The target was a PF08786 domain protein from Actinomycetaceae, and the sequence used may represent one domain of a longer chain. Its binding site combined a largely hydrophobic surface of β-strands with a neighbouring helical stretch, where nonpolar side chains alternated with polar and acidic ones.

Target sequence: MTFSYQAPDRWSPLPEEVFAAIAPTDSQEGTRVLGGVAGPVDATHSFAATILTVASTIPDDQDDAVVLADSARLIRDTIGGFIMLEDMAWPATPSGAYLRTGIYIEGTVPITMCQWAWVHRAQGGQRFLITATATSTTDQFPFVADDIVQIIPTIEVAL

Starting minibinder, 65 residues: NDDEVEDGMTRAERRRRRTALMARMLARAIELLEEQLASGDPDQDKIELLIAVIAVLADEVERRN

This is the structural model for those sequences.
């Protein structure tokens, strides 16, 4: 299994011990965090933007389209008060991805979420749902969005 | 530097995708706010969140113009 990405120097890898605190899909059976990165923290925010990449096994009898649709519904079901802004086919890399964008409150802080979801076919034919979930405070989002768009297409998975 | 290619995408192309992403999020946030304001049972917490997001995104879209 390999997982890689390329991020600007001001972003840092997240250590594995923090994944459970920030992973929105941690409760799903067959789910593994592949890795995460955190953006810079400025003097006015204690909250770093993050991108967390997660793989979930897909049952053999589920269609790709159903898995992707269920994944979008799971966001709404898991994050209290989540407002989905968009769920759309992504026209670039990762190929075949859907982009879900939305907003919610964490504590008293508005959070913007962008999640790319796609189906990865491993050697041997096993399928995995891959989600790359970027989160940022809403105030910070305009300043990190360029980095997020830069990092996402560099994600490579070889399960 | 707008013509520099990184990971199969120019800086200009990356900037355009960022702008398109934020513009779509803004348009959707406005649409959802309008739905809340026309609702017979509006959710004030959603309205406040949508207003906050719209303010941030609209300022960024205006700055790019």
């Amino acid at each position: 299994m390999t997982f890689s990405y390329q991020a600007p120097d001001r972003w840092s890898p997240l250590p594995e011990e923090v994944f459970a605190a920030i992973a929105p899909t941690d409760s799903q059976e067959g789910t593994r965090v592949l890795g995460g990165v955190a953006g810079p923290v400025d003097a006015t925010h204690s909250f770093a933007a993050t991108i967390l990449t997660v793989a979930s096994t897909i049952p053999d009898d589920q269609d790709d389209a159903v898995v992707l649709a269920d994944s979008a519904r799971l966001i709404r079901d898991t994050i209290g008060g989540f407002i989905m802004l968009e769920d759309m086919a992504w026209p670039a890399t990762p190929s075949g991805a859907y982009l879900r964008t939305g907003i919610y409150i964490e504590g008293t802080v508005p959070i913007t979420m962008c999640q790319w979801a796609w189906v990865h076919r491993a050697q041997g034919g096993q399928r995995f749902l891959i989600t790359a979930t970027a989160t940022s405070t809403t105030d910070q989002f305009p300043f990190v969005a360029d980095d997020i768009v830069q990092i996402i297409p560099t994600i490579e998975v070889a399960l | 530097n707008d013509d520099e290619v990184e990971d199969g995408m120019t800086r200009a192309e990356r900037r355009r995708r960022r702008t398109a992403l934020m513009a779509r999020m803004l348009a959707r946030a406005i649409e959802l706010l309008e739905e809340q304001l026309a609702s017979g049972d509006p959710d004030q917490d959603k309205i406040e969140l949508l207003i906050a997001v719209i303010a941030v995104l609209a300022d960024e879209v205006e700055r790019r113009n």

The binder laid two helices across this site. From helix 1, R14, R18 and M22 met the target's helical stretch, while R24, M25 and R28 reached the strands around target L85 and M88. Helix 2 ran from target I83 and I103 toward P142.

All structures and outcomes here were computed, so "stronger" and "weaker" describe predictions, not measured affinities. Each mutant was compared with the parent sequence, meaning the best design up to that point.

## E60I

The helix 2 mutant E60I was expected to be a weaker binder. Glutamate had rested against target P142, whereas the isoleucine mutant could not be placed reliably on the target. A rigid, β-branched side chain may have fitted poorly there, but no dependable contacts were available to confirm this.

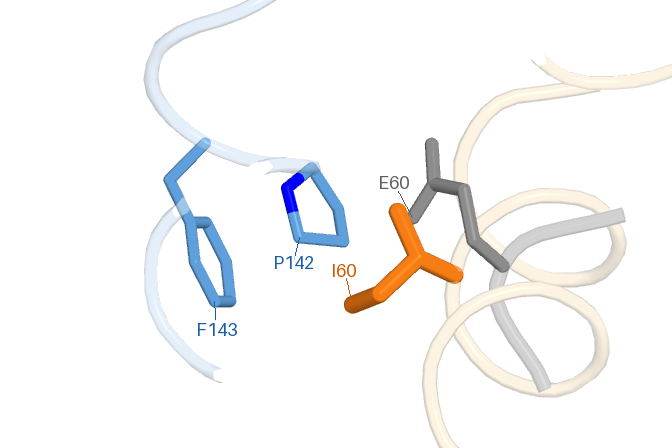
E60I beside target P142 and F143, with the old side chain in gray, the new one in orange and target residues in blue. The close-ups each come from a single predicted structure, whose polar contacts are dashed; the discussion ignores those that don't recur across predictions.

## L49W

L49W lowered the predicted binding strength. On helix 2, leucine had nestled among target I83, I103, Y104, I105 and P110. With tryptophan, the binding arrangement became uncertain, suggesting that this hydrophobic patch could not easily accommodate a broad indole ring.

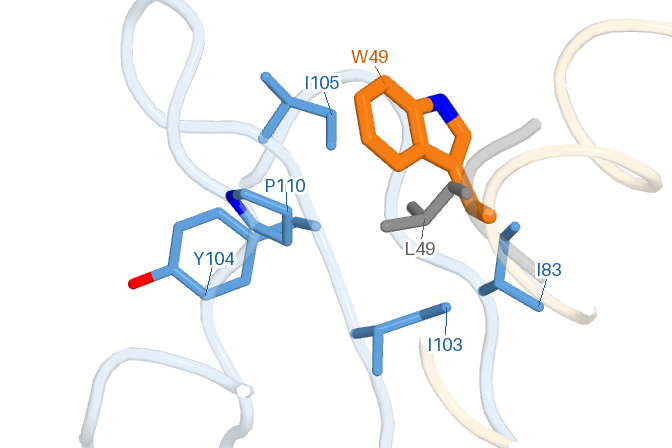
L49W with target I83, I103, Y104, I105 and P110.

## D7F

With D7F, the design was expected to be a stronger binder. Aspartate, in the loop before helix 1, had made no lasting contact, but phenylalanine lay against target Q6, A7, P8 and Q150. The ring probably extended the interface by covering nonpolar surface that a small, charged group could not use. This mutant became the parent sequence.

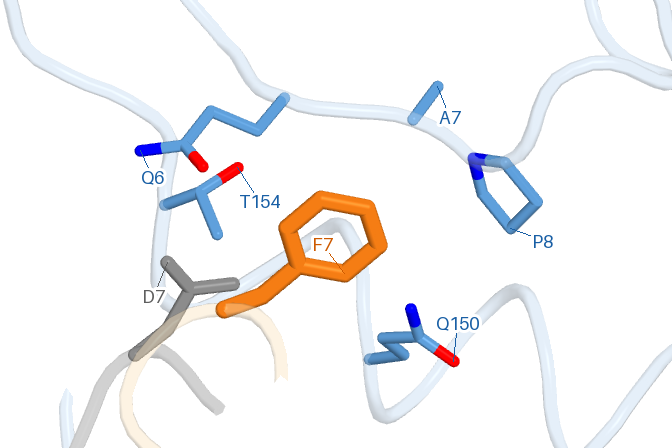
D7F near target Q6, A7, P8, Q150 and T154.

## R24M+R28G

The helix 1 pair R24M+R28G gave a weaker predicted binder. Methionine at 24 still touched target M88 and reached W90, but the salt bridge to E86 was gone. At 28, arginine's packing and hydrogen bond with target L85 gave way to a hydrogen bond from the glycine backbone to E86. Either loss, or glycine's tendency to loosen helices, could have been responsible.

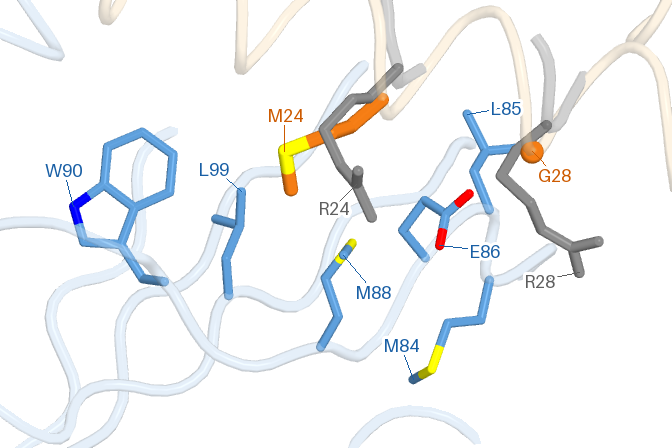
R24M+R28G with target L85, E86, M88 and W90.

## L50A

A much weaker binder was expected from L50A. The helix 2 leucine had leaned on target I83, and trimming it to a methyl group left no well-defined complex. Leucine's bulk probably helped seat this helix on the hydrophobic strands.

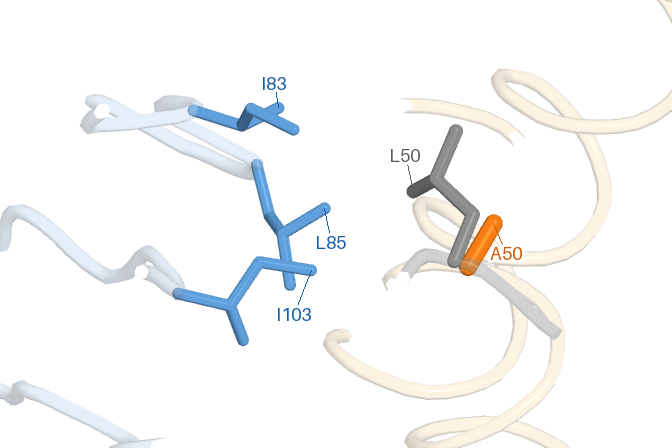
L50A facing target I83, L85 and I103.

## F7H

The loop mutant F7H was expected to bind more weakly than the parent sequence. Histidine stayed against target Q6 but lost A7, P8 and Q150. An aromatic ring alone was apparently insufficient, as the smaller, more polar imidazole did not reproduce phenylalanine's packing.

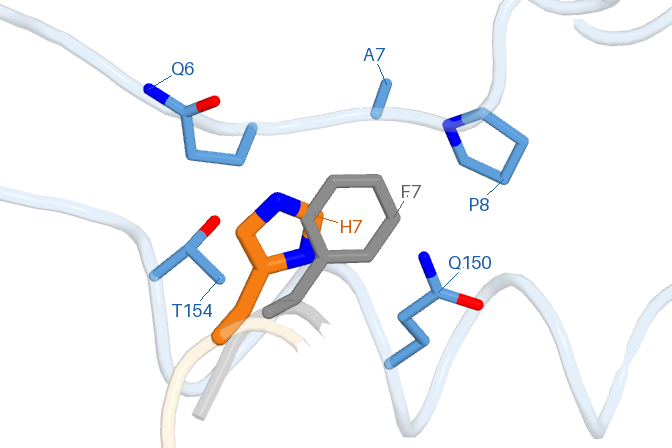
F7H alongside target Q6, A7, P8 and Q150.

## M22Y

M22Y sharply reduced the predicted binding strength. Methionine on helix 1 had touched target P142, and no trustworthy placement emerged with tyrosine. The space against the target's helical stretch may have suited a flexible chain better than a rigid phenol ring.

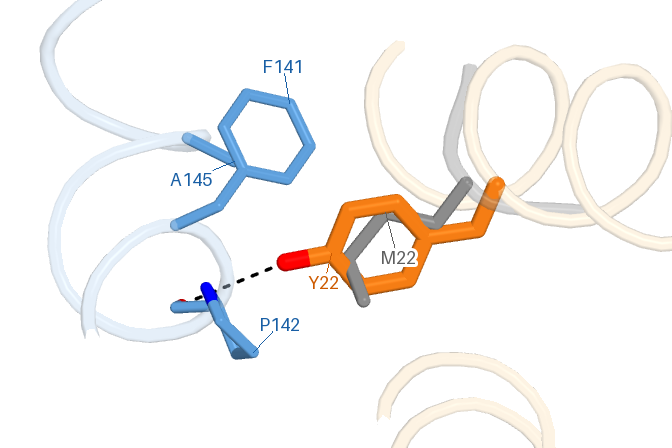
M22Y near target F141, P142 and A145.

## M25T

The M25T mutant was expected to be a far weaker binder. From helix 1, methionine had spanned target L85 and T101 on the strands and F141 in the helical stretch. Threonine left the binder's position unresolved, plausibly because a short, polar side chain could not fill that gap.

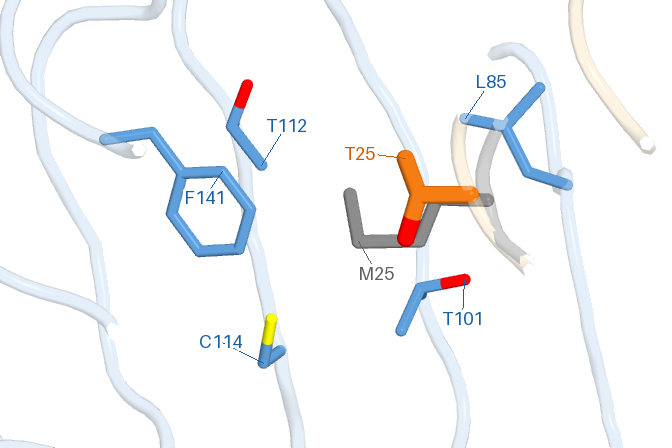
M25T among target L85, T101, T112, C114 and F141.

## R28I

For R28I, the prediction was a much weaker binder. Isoleucine touched target L85 and E86 but could not replace arginine's hydrogen bond to the L85 backbone. Elsewhere, binder R24 gained packing against E86, while binder R17 and V56 lost touch with target V149 and D139, respectively. The long, polar arginine may have helped align the wider interface.

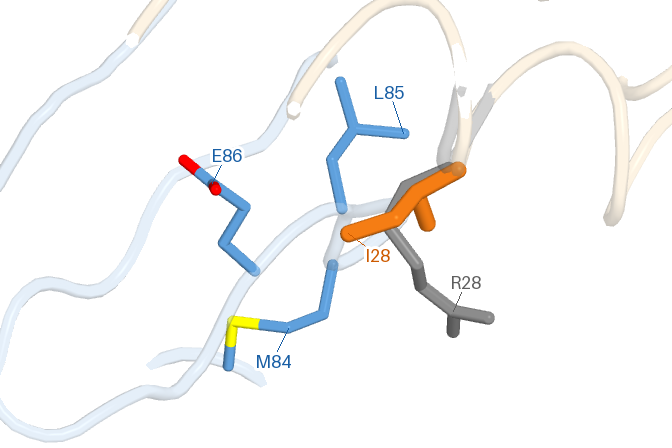
R28I beside target M84, L85 and E86.

## M25I+R28K

Together, M25I+R28K were expected to make a weaker binder. Isoleucine preserved the contacts with target L85, T101 and F141, while lysine lay against L85 and E86 without arginine's backbone hydrogen bond. Binder L57 also replaced V56 against target P142. The missing bond was a plausible cause, although isoleucine's different shape could also have contributed.

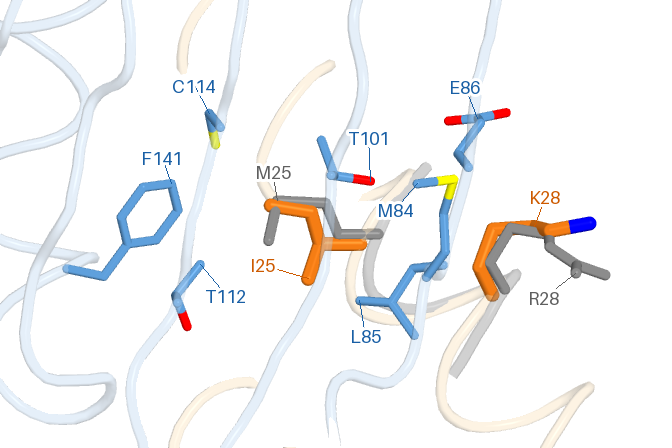
M25I+R28K with target L85, E86, T101 and F141.

## K46W

K46W, on helix 2, yielded a weaker predicted binder. Tryptophan met target I83 just as lysine had, and binder R28 added packing against target E86. The larger ring found no new partner, but the contacts did not explain the decline.

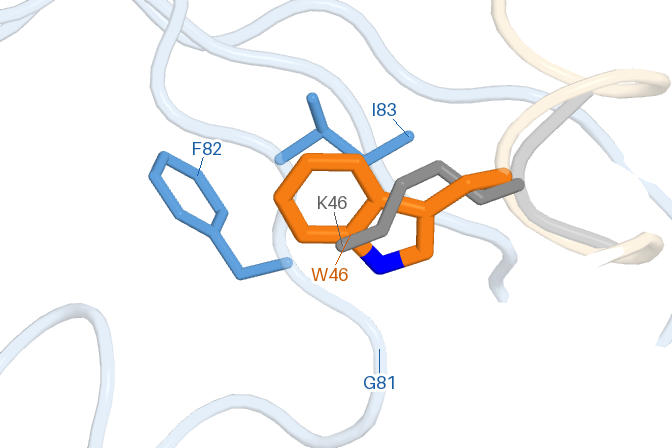
K46W near target G81, F82 and I83.

## M25F+L50F

The double mutant M25F+L50F was expected to be a far weaker binder. In the parent sequence, M25 had contacted target L85, T101 and F141, and L50 had contacted I83. With both rings present, the complex could not be modelled with confidence. Crowding was a reasonable inference, though neither substitution was tested alone.

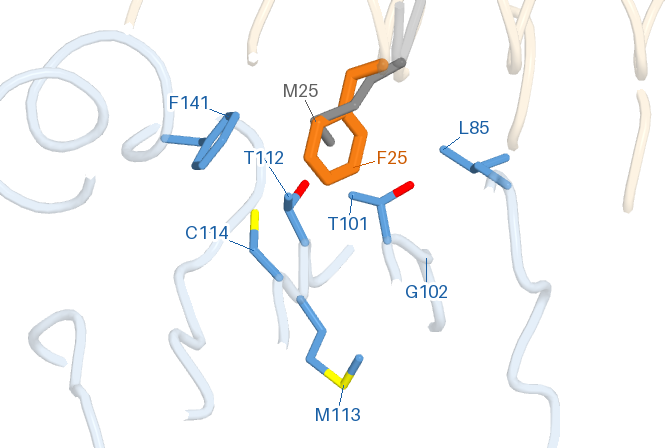
The M25F substitution among target L85, T101, T112, C114 and F141.

## L32A+V53T

L32A+V53T produced a design expected to be a stronger binder. On helix 1, leucine had rested on target L85, whereas alanine only grazed I83. On helix 2, threonine kept valine's contacts with target I103 and T138. Alanine may have relieved crowding, or threonine's hydroxyl may have suited the polar T138, but the contacts revealed no clear cause. Both substitutions joined D7F in the parent sequence.

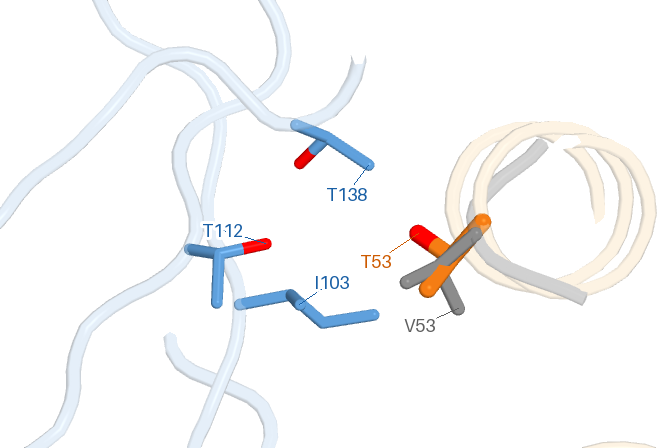
The V53T substitution with target I103, T112 and T138.

## R14L

With R14L on helix 1, much weaker binding was predicted. Arginine had lain along target D146 and Q150 and formed a hydrogen bond to Q150. Leucine touched V149 and Q150 without that bond, and binder L21 lost contact with target F141. This polar part of the site appeared to favour a long hydrogen-bond donor.

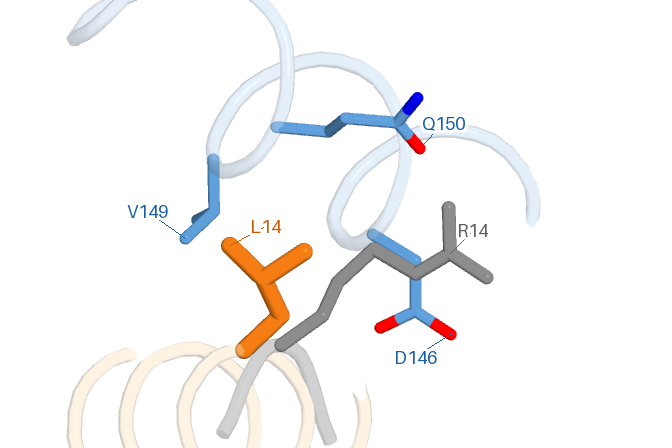
R14L facing target D146, V149 and Q150.

## R17W+A29F

R17W+A29F, both on helix 1, gave a mutant expected to be a much weaker binder. Tryptophan kept target V149 and added L99, while position 29 left target L85 for I103, P110 and T138. The whole binder shifted: its F7 exchanged target Q6 and Q150 for P153, its M9 reached W90 and A92, and its R14 lost D146. One or both rings probably displaced the binder, at a cost the new contacts did not repay.

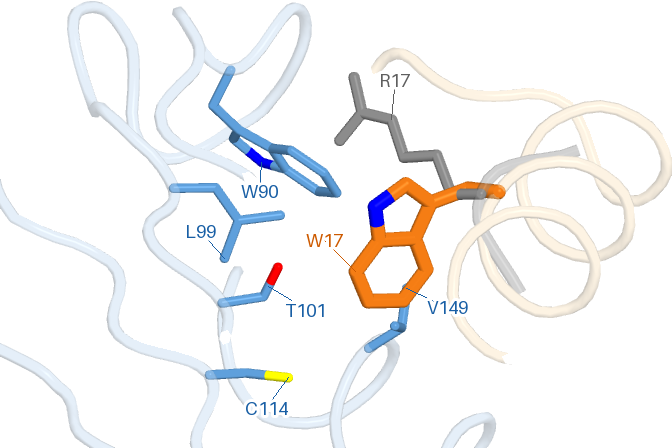
The R17W substitution near target W90, L99 and V149, with the old binder laid onto the new pose.

## R18S

A stronger binder was expected from R18S on helix 1. Arginine had formed a hydrogen bond to the backbone of target P142. Serine bonded to D146 instead, kept the packing against A145 and D146, and added V149. The smaller residue perhaps let the helix settle closer, since binder M22 now reached target F141 and A145, and binder E6 bonded to Q150.

Binder R14 and L21 lost their respective contacts with target D146 and F141, suggesting that those same losses had not been the main problem in R14L. R18S was carried into the parent sequence.

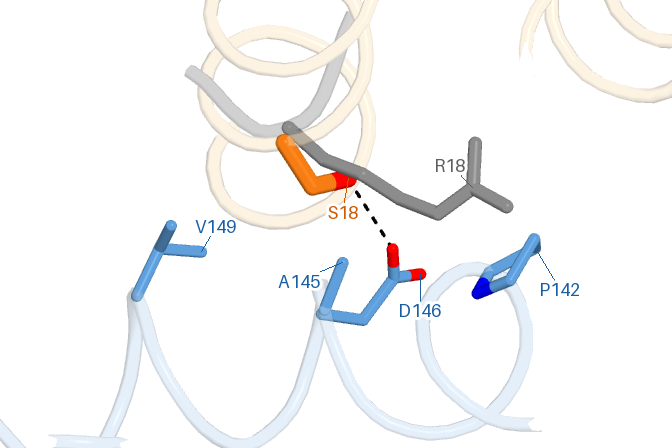
R18S beside target P142, A145, D146 and V149.

## R24N

R24N left the expected binding strength essentially unchanged. Asparagine replaced the salt bridge to target E86 with a hydrogen bond and gave up the contact with M88. A neutral polar partner for E86 seemed sufficient, but the parent sequence kept its arginine.

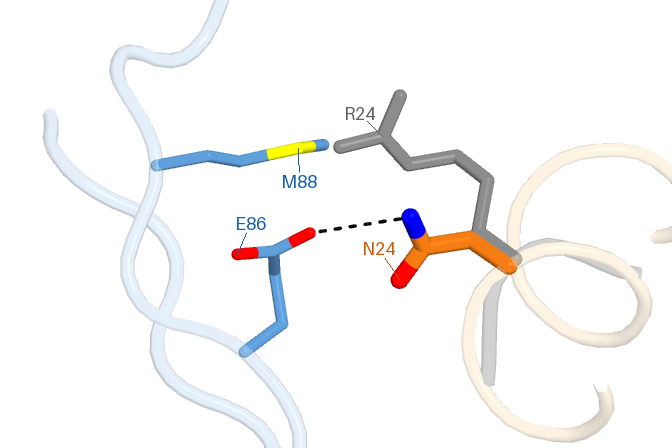
R24N with target E86 and M88.

## S18A+E60A

The S18A+E60A mutant was expected to bind about as well as the parent sequence and was not adopted. A18 still fitted against target A145, D146 and V149, and A60 against P142, although binder M22 lost target A145. Serine's hydrogen bond disappeared at no evident net cost, suggesting that small size mattered more at 18 than the hydroxyl.

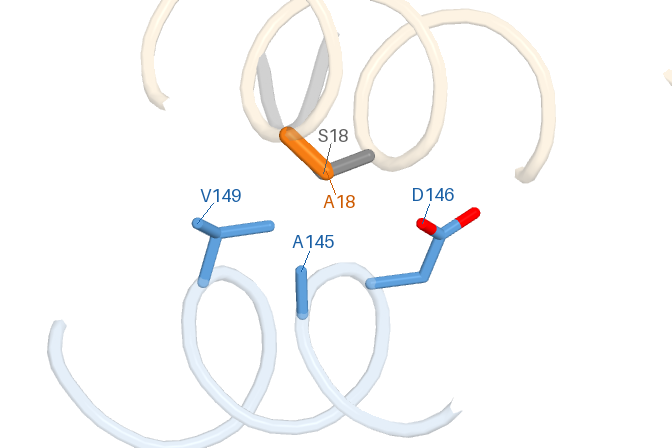
The S18A substitution near target A145, D146 and V149.

## E60A

On its own, E60A gave a comparable predicted binder, and the parent sequence stayed as it was. Alanine remained against target P142, while binder R28 gained packing with E86 and binder M22 lost A145. Glutamate's charge thus appeared dispensable, which pointed to isoleucine's bulk or branching as the difficulty in E60I.

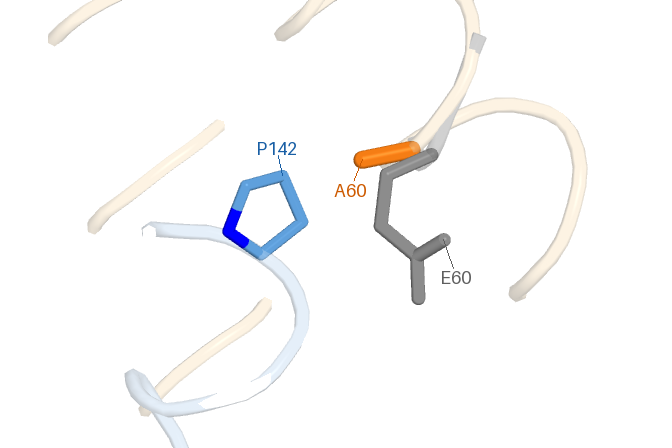
E60A beside target P142.

## The best design and what the predictions favoured

The best design was D7F+R18S+L32A+V53T. It was expected to be a much stronger binder than the starting design, and its interface was modelled with confidence.

Final sequence: NDDEVEFGMTRAERRRRSTALMARMLARAIEALEEQLASGDPDQDKIELLIATIAVLADEVERRN

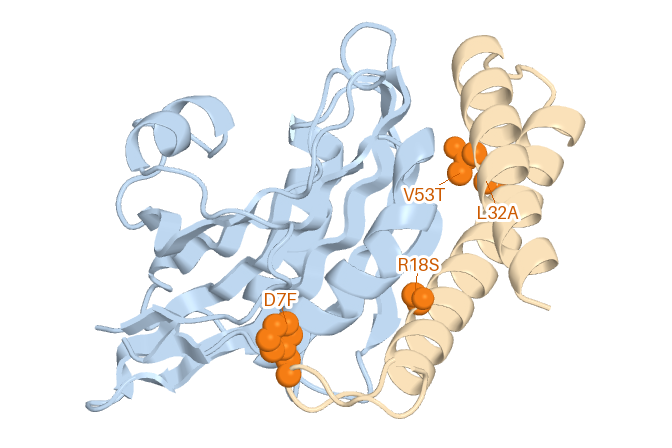
The whole final complex, with the target in pale blue, the binder in pale orange and side chains that differ from the start as orange spheres.

The predictions favoured a hydrophobic centre built from medium-sized side chains. Binder M22 and M25 covered the region around target F141, while L49 and L50 covered the strands around I83 and I103. Outside this centre, phenylalanine at binder position 7 extended the interface to target Q6, A7 and P8, and a small residue at 18 suited the helical surface at A145, D146 and V149. Alanine at 32 and threonine at 53 were favoured as a pair, with their separate contributions unknown.

Among the polar contacts, arginine was preferred at binder position 14, for its hydrogen bond to target Q150, and at 28, where it lay against L85 and formed a salt bridge with E86 in the final complex. Position 24 accepted arginine or asparagine as a partner for target E86, and position 60 accepted glutamate or alanine.

The predictions argued against cutting back the side chains at 25 or 50, exchanging the arginines at 14 or 28 for aliphatic residues, and placing histidine at 7 or isoleucine at 60. Aromatic substitutions on the helices also fared poorly, whether alone at 22, 46 or 49, or paired at 25 and 50 or at 17 and 29. Added bulk was favoured only on the loop, where it reached target surface that the binder had left largely unused.